# Nanobody variants against an EthD domain-containing protein

The target was an EthD domain-containing protein from Mycosphaerellales.

Target sequence: MPPPTYTLTILYPAGTTFNMPYYLSTHMPLAEKHWKPYGAQSWKVVQLPHDAPYCVQATVKWGSREEFLKALAGPEVEEIKGDVKNFSDREPIMLVGEVVGSSS

Starting nanobody, numbered sequentially along the chain: QVQLVQSGGGLVQAGGSLRLSCAASVRIEGRYSMGWYRQAPGKQRELVADIRADGRTNYADSGKGRFTISRDNAKNTVYLQMNRLKPEDTAVYYCHAIDTRNVLGTAWGQGTQVTVSS

All structures and changes in binding described here were predicted by computer, and none was measured experimentally.

## Asp50 to His

The first variant put histidine at the nanobody's Asp50, a CDR2 residue that formed a salt bridge with the target's helical Arg65. Computed binding went down, so the starting design remained the reference, the best design so far.

His50 lay against target Leu69, and the binder's Leu104 lost a backbone hydrogen bond to target Lys81. A mostly neutral ring probably could not replace a carboxylate as the arginine's partner.

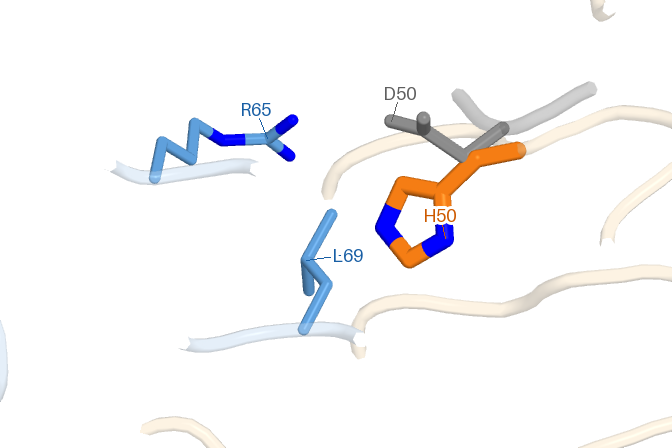
Asp50 to His near Arg65 and Leu69, with the old side chain in gray, the new one in orange and target residues in blue. Only one of the repeated predictions is pictured each time, with dashes for its possible hydrogen bonds; only those that persist from model to model count as bonds in the text.

## Asn102 to Pro

Asn102, in the binder's CDR3, rested on Met94 in a target strand and shared a backbone hydrogen bond with it. With proline there, computed binding fell steeply, and the swap was dropped.

Pro102 touched target Ile93 and kept a backbone bond to Met94, but its neighbors Arg101 and Val103 lost theirs. Val103 also left target Phe68, while binder Arg52 gained a salt bridge with target Glu98. The rigid proline likely pulled the loop out of line with the strand.

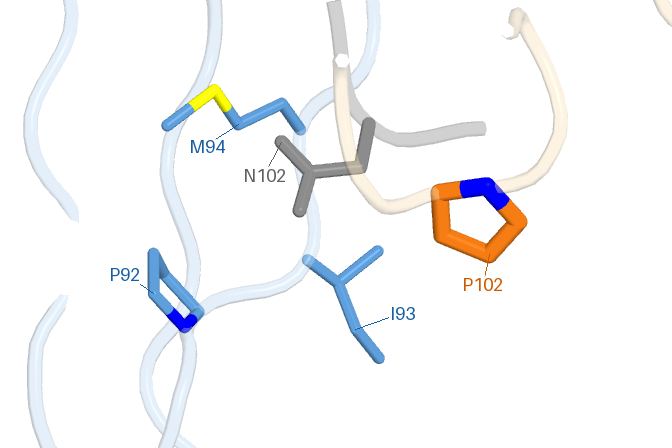
Asn102 to Pro beside target Pro92, Ile93 and Met94.

## Leu104 to Gly

This swap removed the side chain of CDR3's Leu104, which contacted target Trp35, Lys81 and Met94 and made a backbone hydrogen bond to Lys81. Computed binding went up, and the variant became the reference.

Gly104 only grazed Lys81 and Met94. Binder residues Arg101 and Asn102 gave up their backbone bonds to Met94, but Asn102 now lay against target Ile93 and hydrogen-bonded to the Met94 backbone through its side chain. Glycine's small size and flexibility may have let the loop settle more comfortably.

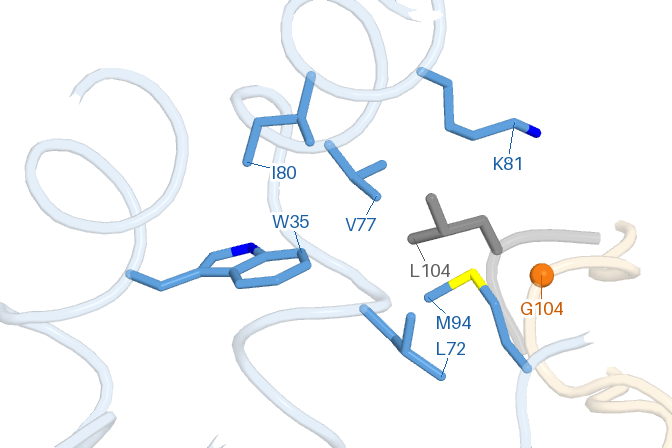
Leu104 to Gly with target Trp35, Leu72, Val77, Ile80, Lys81 and Met94.

## Asn58 to Asp

The binder's Asn58, in CDR2, had no consistent contact with the target. Swapping it for aspartate left computed binding about level, and the reference kept Asn58.

Asp58 did form a salt bridge with target Arg65. That arginine was already paired with binder Asp50, so a second acid may have had little to add.

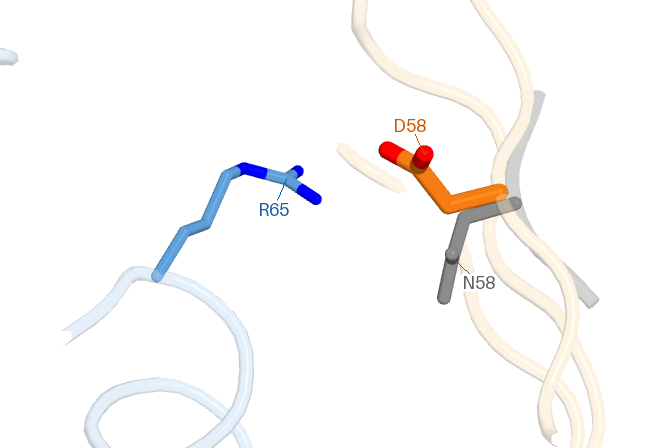
Asn58 to Asp near target Arg65.

## Met34 to Val

Valine replaced Met34, a CDR1 residue that made no lasting target contact. Computed binding hardly moved, and the swap was not kept.

Val34 also stayed off the target, consistent with a side chain facing the nanobody's core. Elsewhere, binder Tyr37 gained a hydrogen bond to the backbone of target Leu69 and binder His96 met target Leu72, without evident benefit.

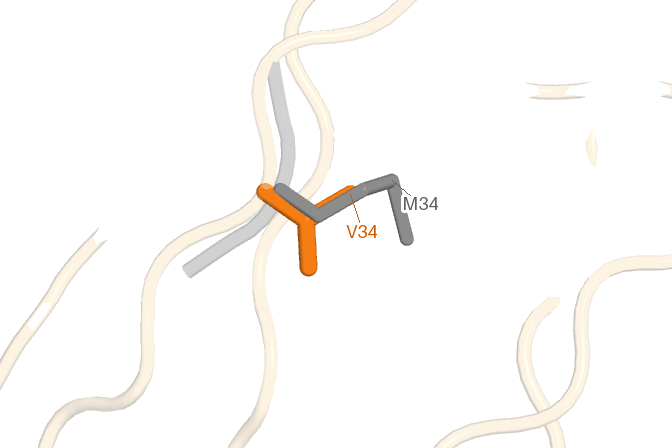
Met34 to Val, with no target residue near enough to be shown.

## Asn102 to Ser

In the reference, binder Asn102 sat against target Ile93 and hydrogen-bonded to the Met94 backbone. Shortening it to serine sent computed binding far down, so asparagine stayed.

The variant could not be placed reliably on the target, leaving its contacts unknown. Serine can form hydrogen bonds, but it may have been too short to reach the strand as the amide did.

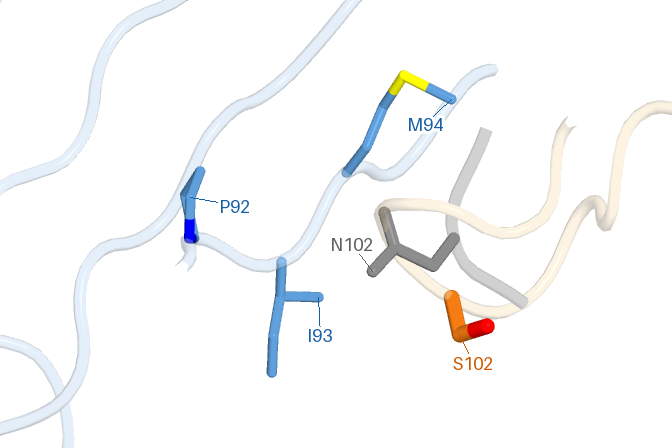
Asn102 to Ser alongside target Pro92, Ile93 and Met94.

## Ser33 to Asp

Ser33, in CDR1, only brushed target Arg65. An aspartate in its place made no appreciable difference to computed binding, and the reference stood.

Asp33 formed a salt bridge with Arg65, and binder Thr106 came against target Leu72. As at position 58, the extra acid seemed redundant with Asp50 present.

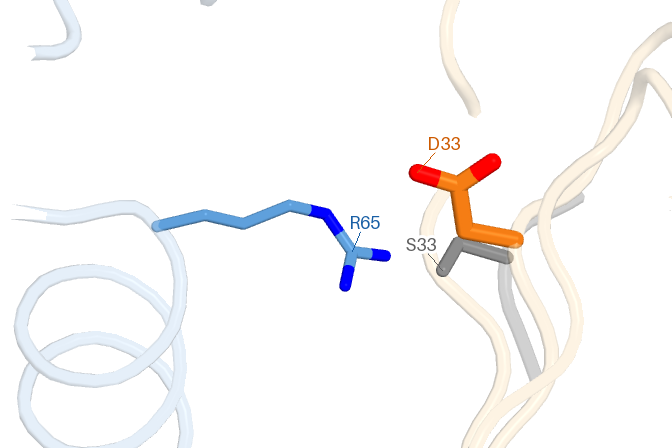
Ser33 to Asp next to target Arg65.

## Val103 to Asp

Aspartate was next placed at CDR3's Val103, which nestled against target Phe68 and Met94 and shared a backbone hydrogen bond with Met94. Computed binding dropped sharply, and Val103 was retained.

No dependable arrangement of the complex emerged. The valine had occupied a hydrophobic patch between a helix and a strand, where a carboxylate would probably have to shed its water without finding a compensating partner.

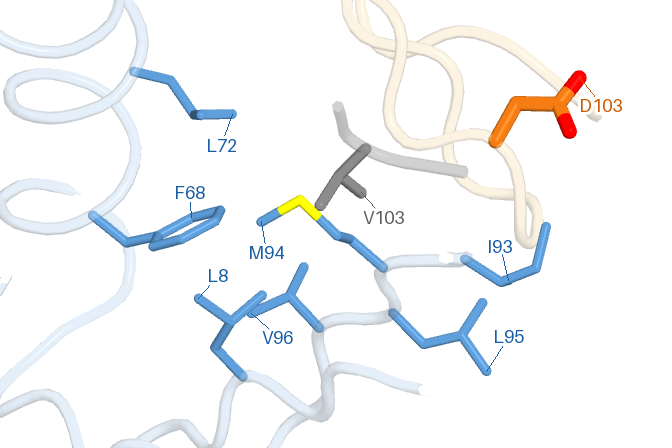
Val103 to Asp, overlaid on the reference's pose, among target Leu8, Phe68, Leu72, Ile93, Met94, Leu95 and Val96.

## Arg52 to Tyr

The binder's Arg52, in CDR2, lay against target Arg65, bringing two positive charges close together. The swap to tyrosine produced a large fall in computed binding and was discarded.

Tyr52 both touched and hydrogen-bonded to Arg65, and binder Thr106 reached target Leu72, but Val103 lost target Phe68. The local contacts did not explain the fall. Arginines can stack despite their charge, and the stiffer ring may have shifted the binder enough to disturb CDR3.

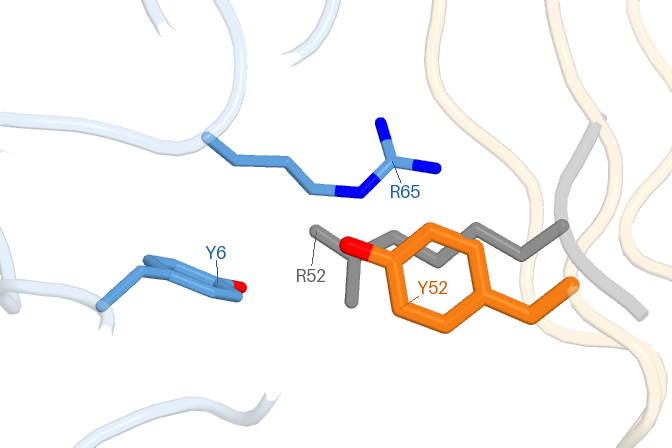
Arg52 to Tyr near target Tyr6 and Arg65.

## Ile98 to Val

This variant trimmed one carbon from CDR3's Ile98, which leaned on Leu72 in a target helix. Computed binding was essentially unchanged, so the reference kept isoleucine.

Val98 still reached Leu72, and the binder's framework Leu47 picked up a contact with target Lys70. Either branched hydrophobic side chain appeared sufficient here.

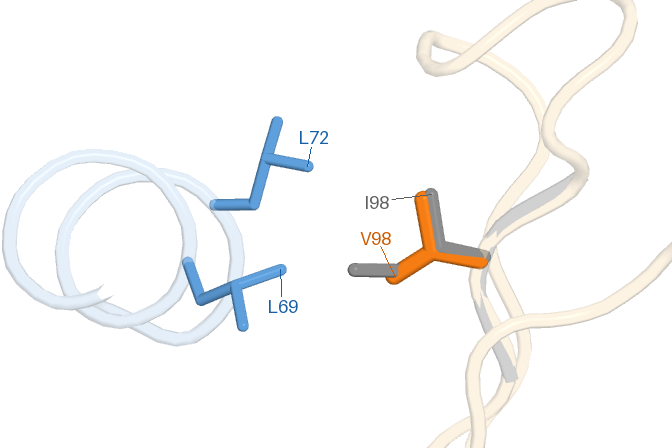
Ile98 to Val with target Leu69 and Leu72.

## Gly104 to Asp

The reference's Gly104, in light contact with target Lys81 and Met94, was changed to aspartate. Computed binding went down, and glycine stayed.

Asp104 made a backbone hydrogen bond to Lys81 and touched Met94, but its charge sat near the target's acidic Glu91. Binder Val103 lost target Phe68, while Thr106 gained target Leu72. Repulsion may have contributed, although leucine had also fared worse than glycine, suggesting that a side chain as such hindered the loop.

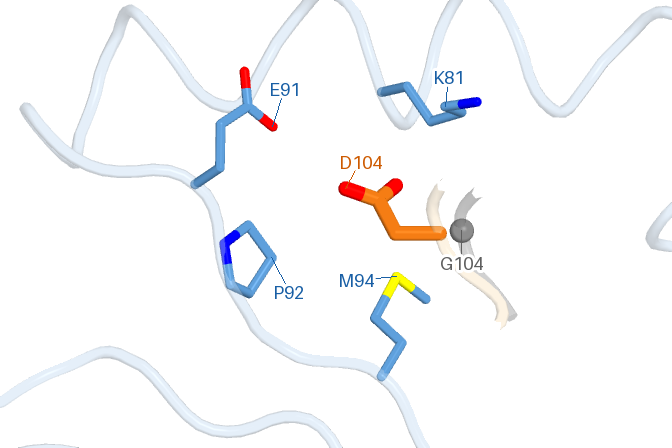
Gly104 to Asp among target Lys81, Glu91, Pro92 and Met94.

## Asn102 to Leu

Leucine, similar in size to asparagine but nonpolar, replaced binder Asn102, which contacted target Ile93 and the Met94 backbone. The result was much lower computed binding, and the reference was unchanged.

The prediction gave no trustworthy placement for this variant. Leucine's side chain cannot hydrogen-bond, so together with the serine result this suggested that the position needed both the amide's polarity and its reach.

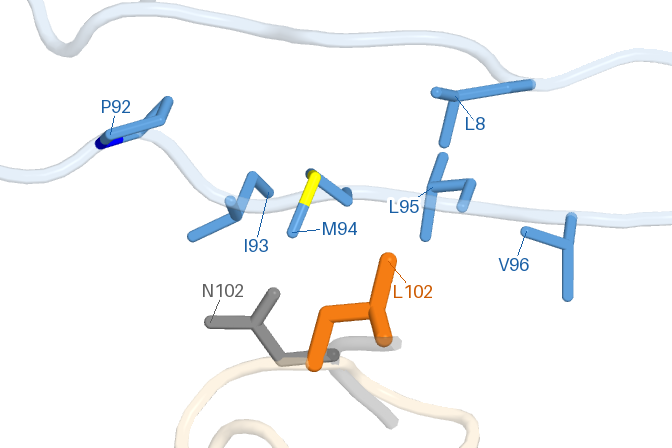
Asn102 to Leu with target Leu8, Pro92, Ile93, Met94, Leu95 and Val96.

## Asp50 to Gln

Binder Asp50, still salt-bridged to target Arg65, was swapped for the longer, neutral glutamine. Computed binding went down by a wide margin, so the swap was set aside.

Gln50 hydrogen-bonded to Arg65, while binder Val103 lost its contact with target Phe68. A neutral hydrogen bond apparently could not stand in for the charge pair, and the extra length may have displaced the binder.

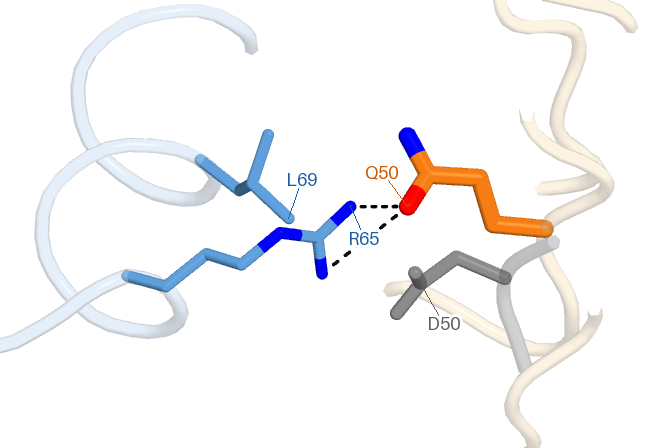
Asp50 to Gln beside target Arg65 and Leu69.

## Asp50 to Ser

The same salt-bridging Asp50 was then replaced by a small serine. Computed binding declined, less steeply than with glutamine, and aspartate stayed.

Ser50 had no consistent target contact, and no other contacts changed. This pointed to the lost pairing with target Arg65 as a cost in itself, even without added bulk.

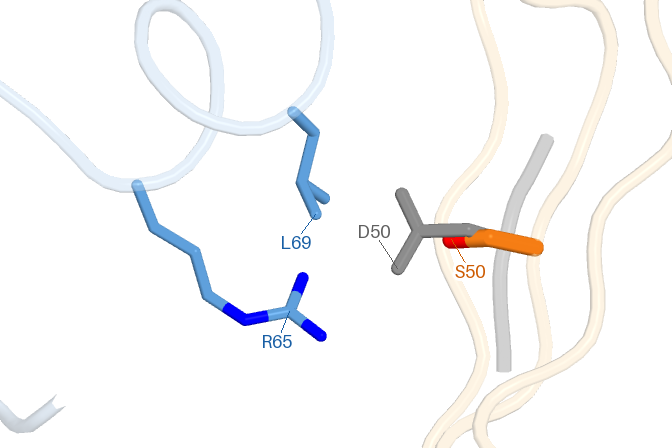
Asp50 to Ser near target Arg65 and Leu69.

## Gly105 to Asn

Gly105, in the binder's CDR3, made no regular contact with the target. With asparagine there, computed binding rose, and this variant, which also carried Gly104, became the reference.

Asn105 made no regular contact either, so direct interactions did not account for the gain. Replacing the second of two consecutive glycines may have steadied the loop.

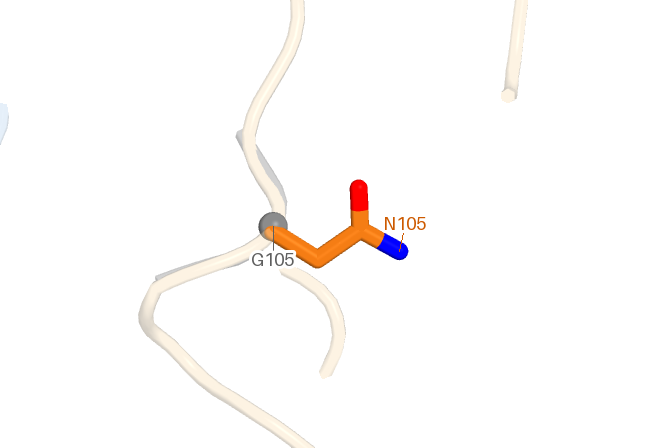
Gly105 to Asn, with no target residue within drawing range.

## Asp50 to Tyr

In the new reference, binder Asp50 paired with target Arg65 and also touched target Leu69. Tyrosine in its place took computed binding far down and was not adopted.

Tyr50 kept only the Leu69 contact. Binder Ser33 also lost a hydrogen bond to Arg65, and binder Leu47 came away from target Glu66. The large ring probably disturbed its neighbors in addition to removing the charge.

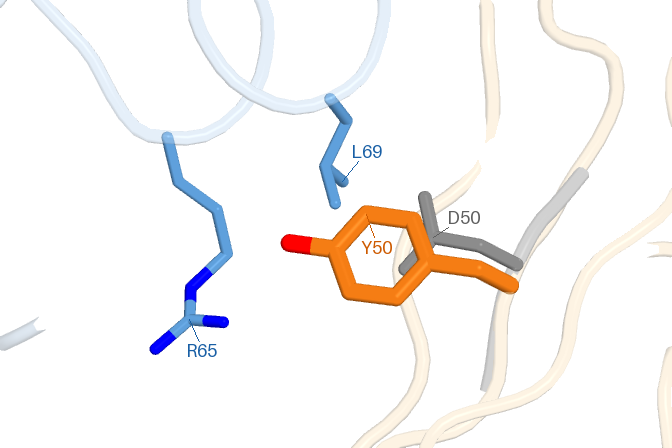
Asp50 to Tyr next to target Arg65 and Leu69.

## The final design

The best design carried two swaps, Leu104 to Gly and Gly105 to Asn. Its computed binding was far above that of the starting nanobody, and its interface was predicted with confidence.

Final sequence: QVQLVQSGGGLVQAGGSLRLSCAASVRIEGRYSMGWYRQAPGKQRELVADIRADGRTNYADSGKGRFTISRDNAKNTVYLQMNRLKPEDTAVYYCHAIDTRNVGNTAWGQGTQVTVSS

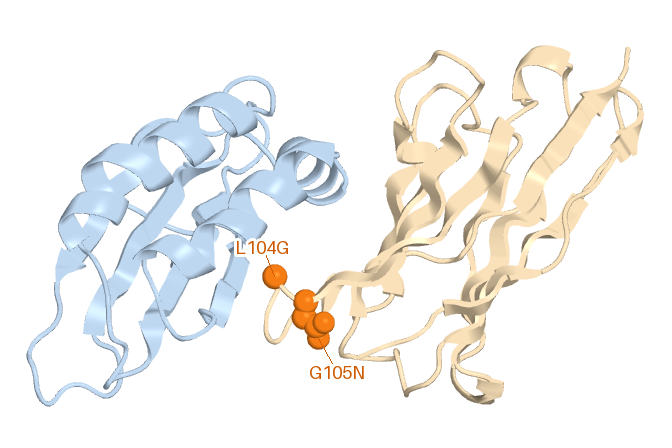
The whole final complex, with the target in pale blue, the binder in pale orange and side chains that differ from the start as orange spheres.

## What the predictions favored

At target Arg65, the predictions favored a short acidic partner at binder position 50. Histidine, glutamine, serine and tyrosine all lowered computed binding, while extra acids at 33 or 58 brought no clear gain. Binder Ser33 hydrogen-bonded to Arg65 in the final model, and Arg52 was much preferred to tyrosine despite its like charge.

Along the target strand, the favored CDR3 had asparagine at 102, bonding to the Met94 backbone, and hydrophobic valine at 103, against Phe68 and Met94. Glycine suited position 104, where it made a backbone hydrogen bond to target Lys81 in the final model, and asparagine was preferred to glycine at 105.

On the helical face, isoleucine or valine at binder position 98 covered target Leu72. Binder Tyr37, His96 and Trp108 rested on target Ala73, and Leu47 on target Glu66, though none of these four was varied.

Beyond losing the acid at 50, the swaps to avoid were tyrosine at 52; proline, serine or leucine at 102; aspartate in the hydrophobic site at 103; and leucine or aspartate at 104.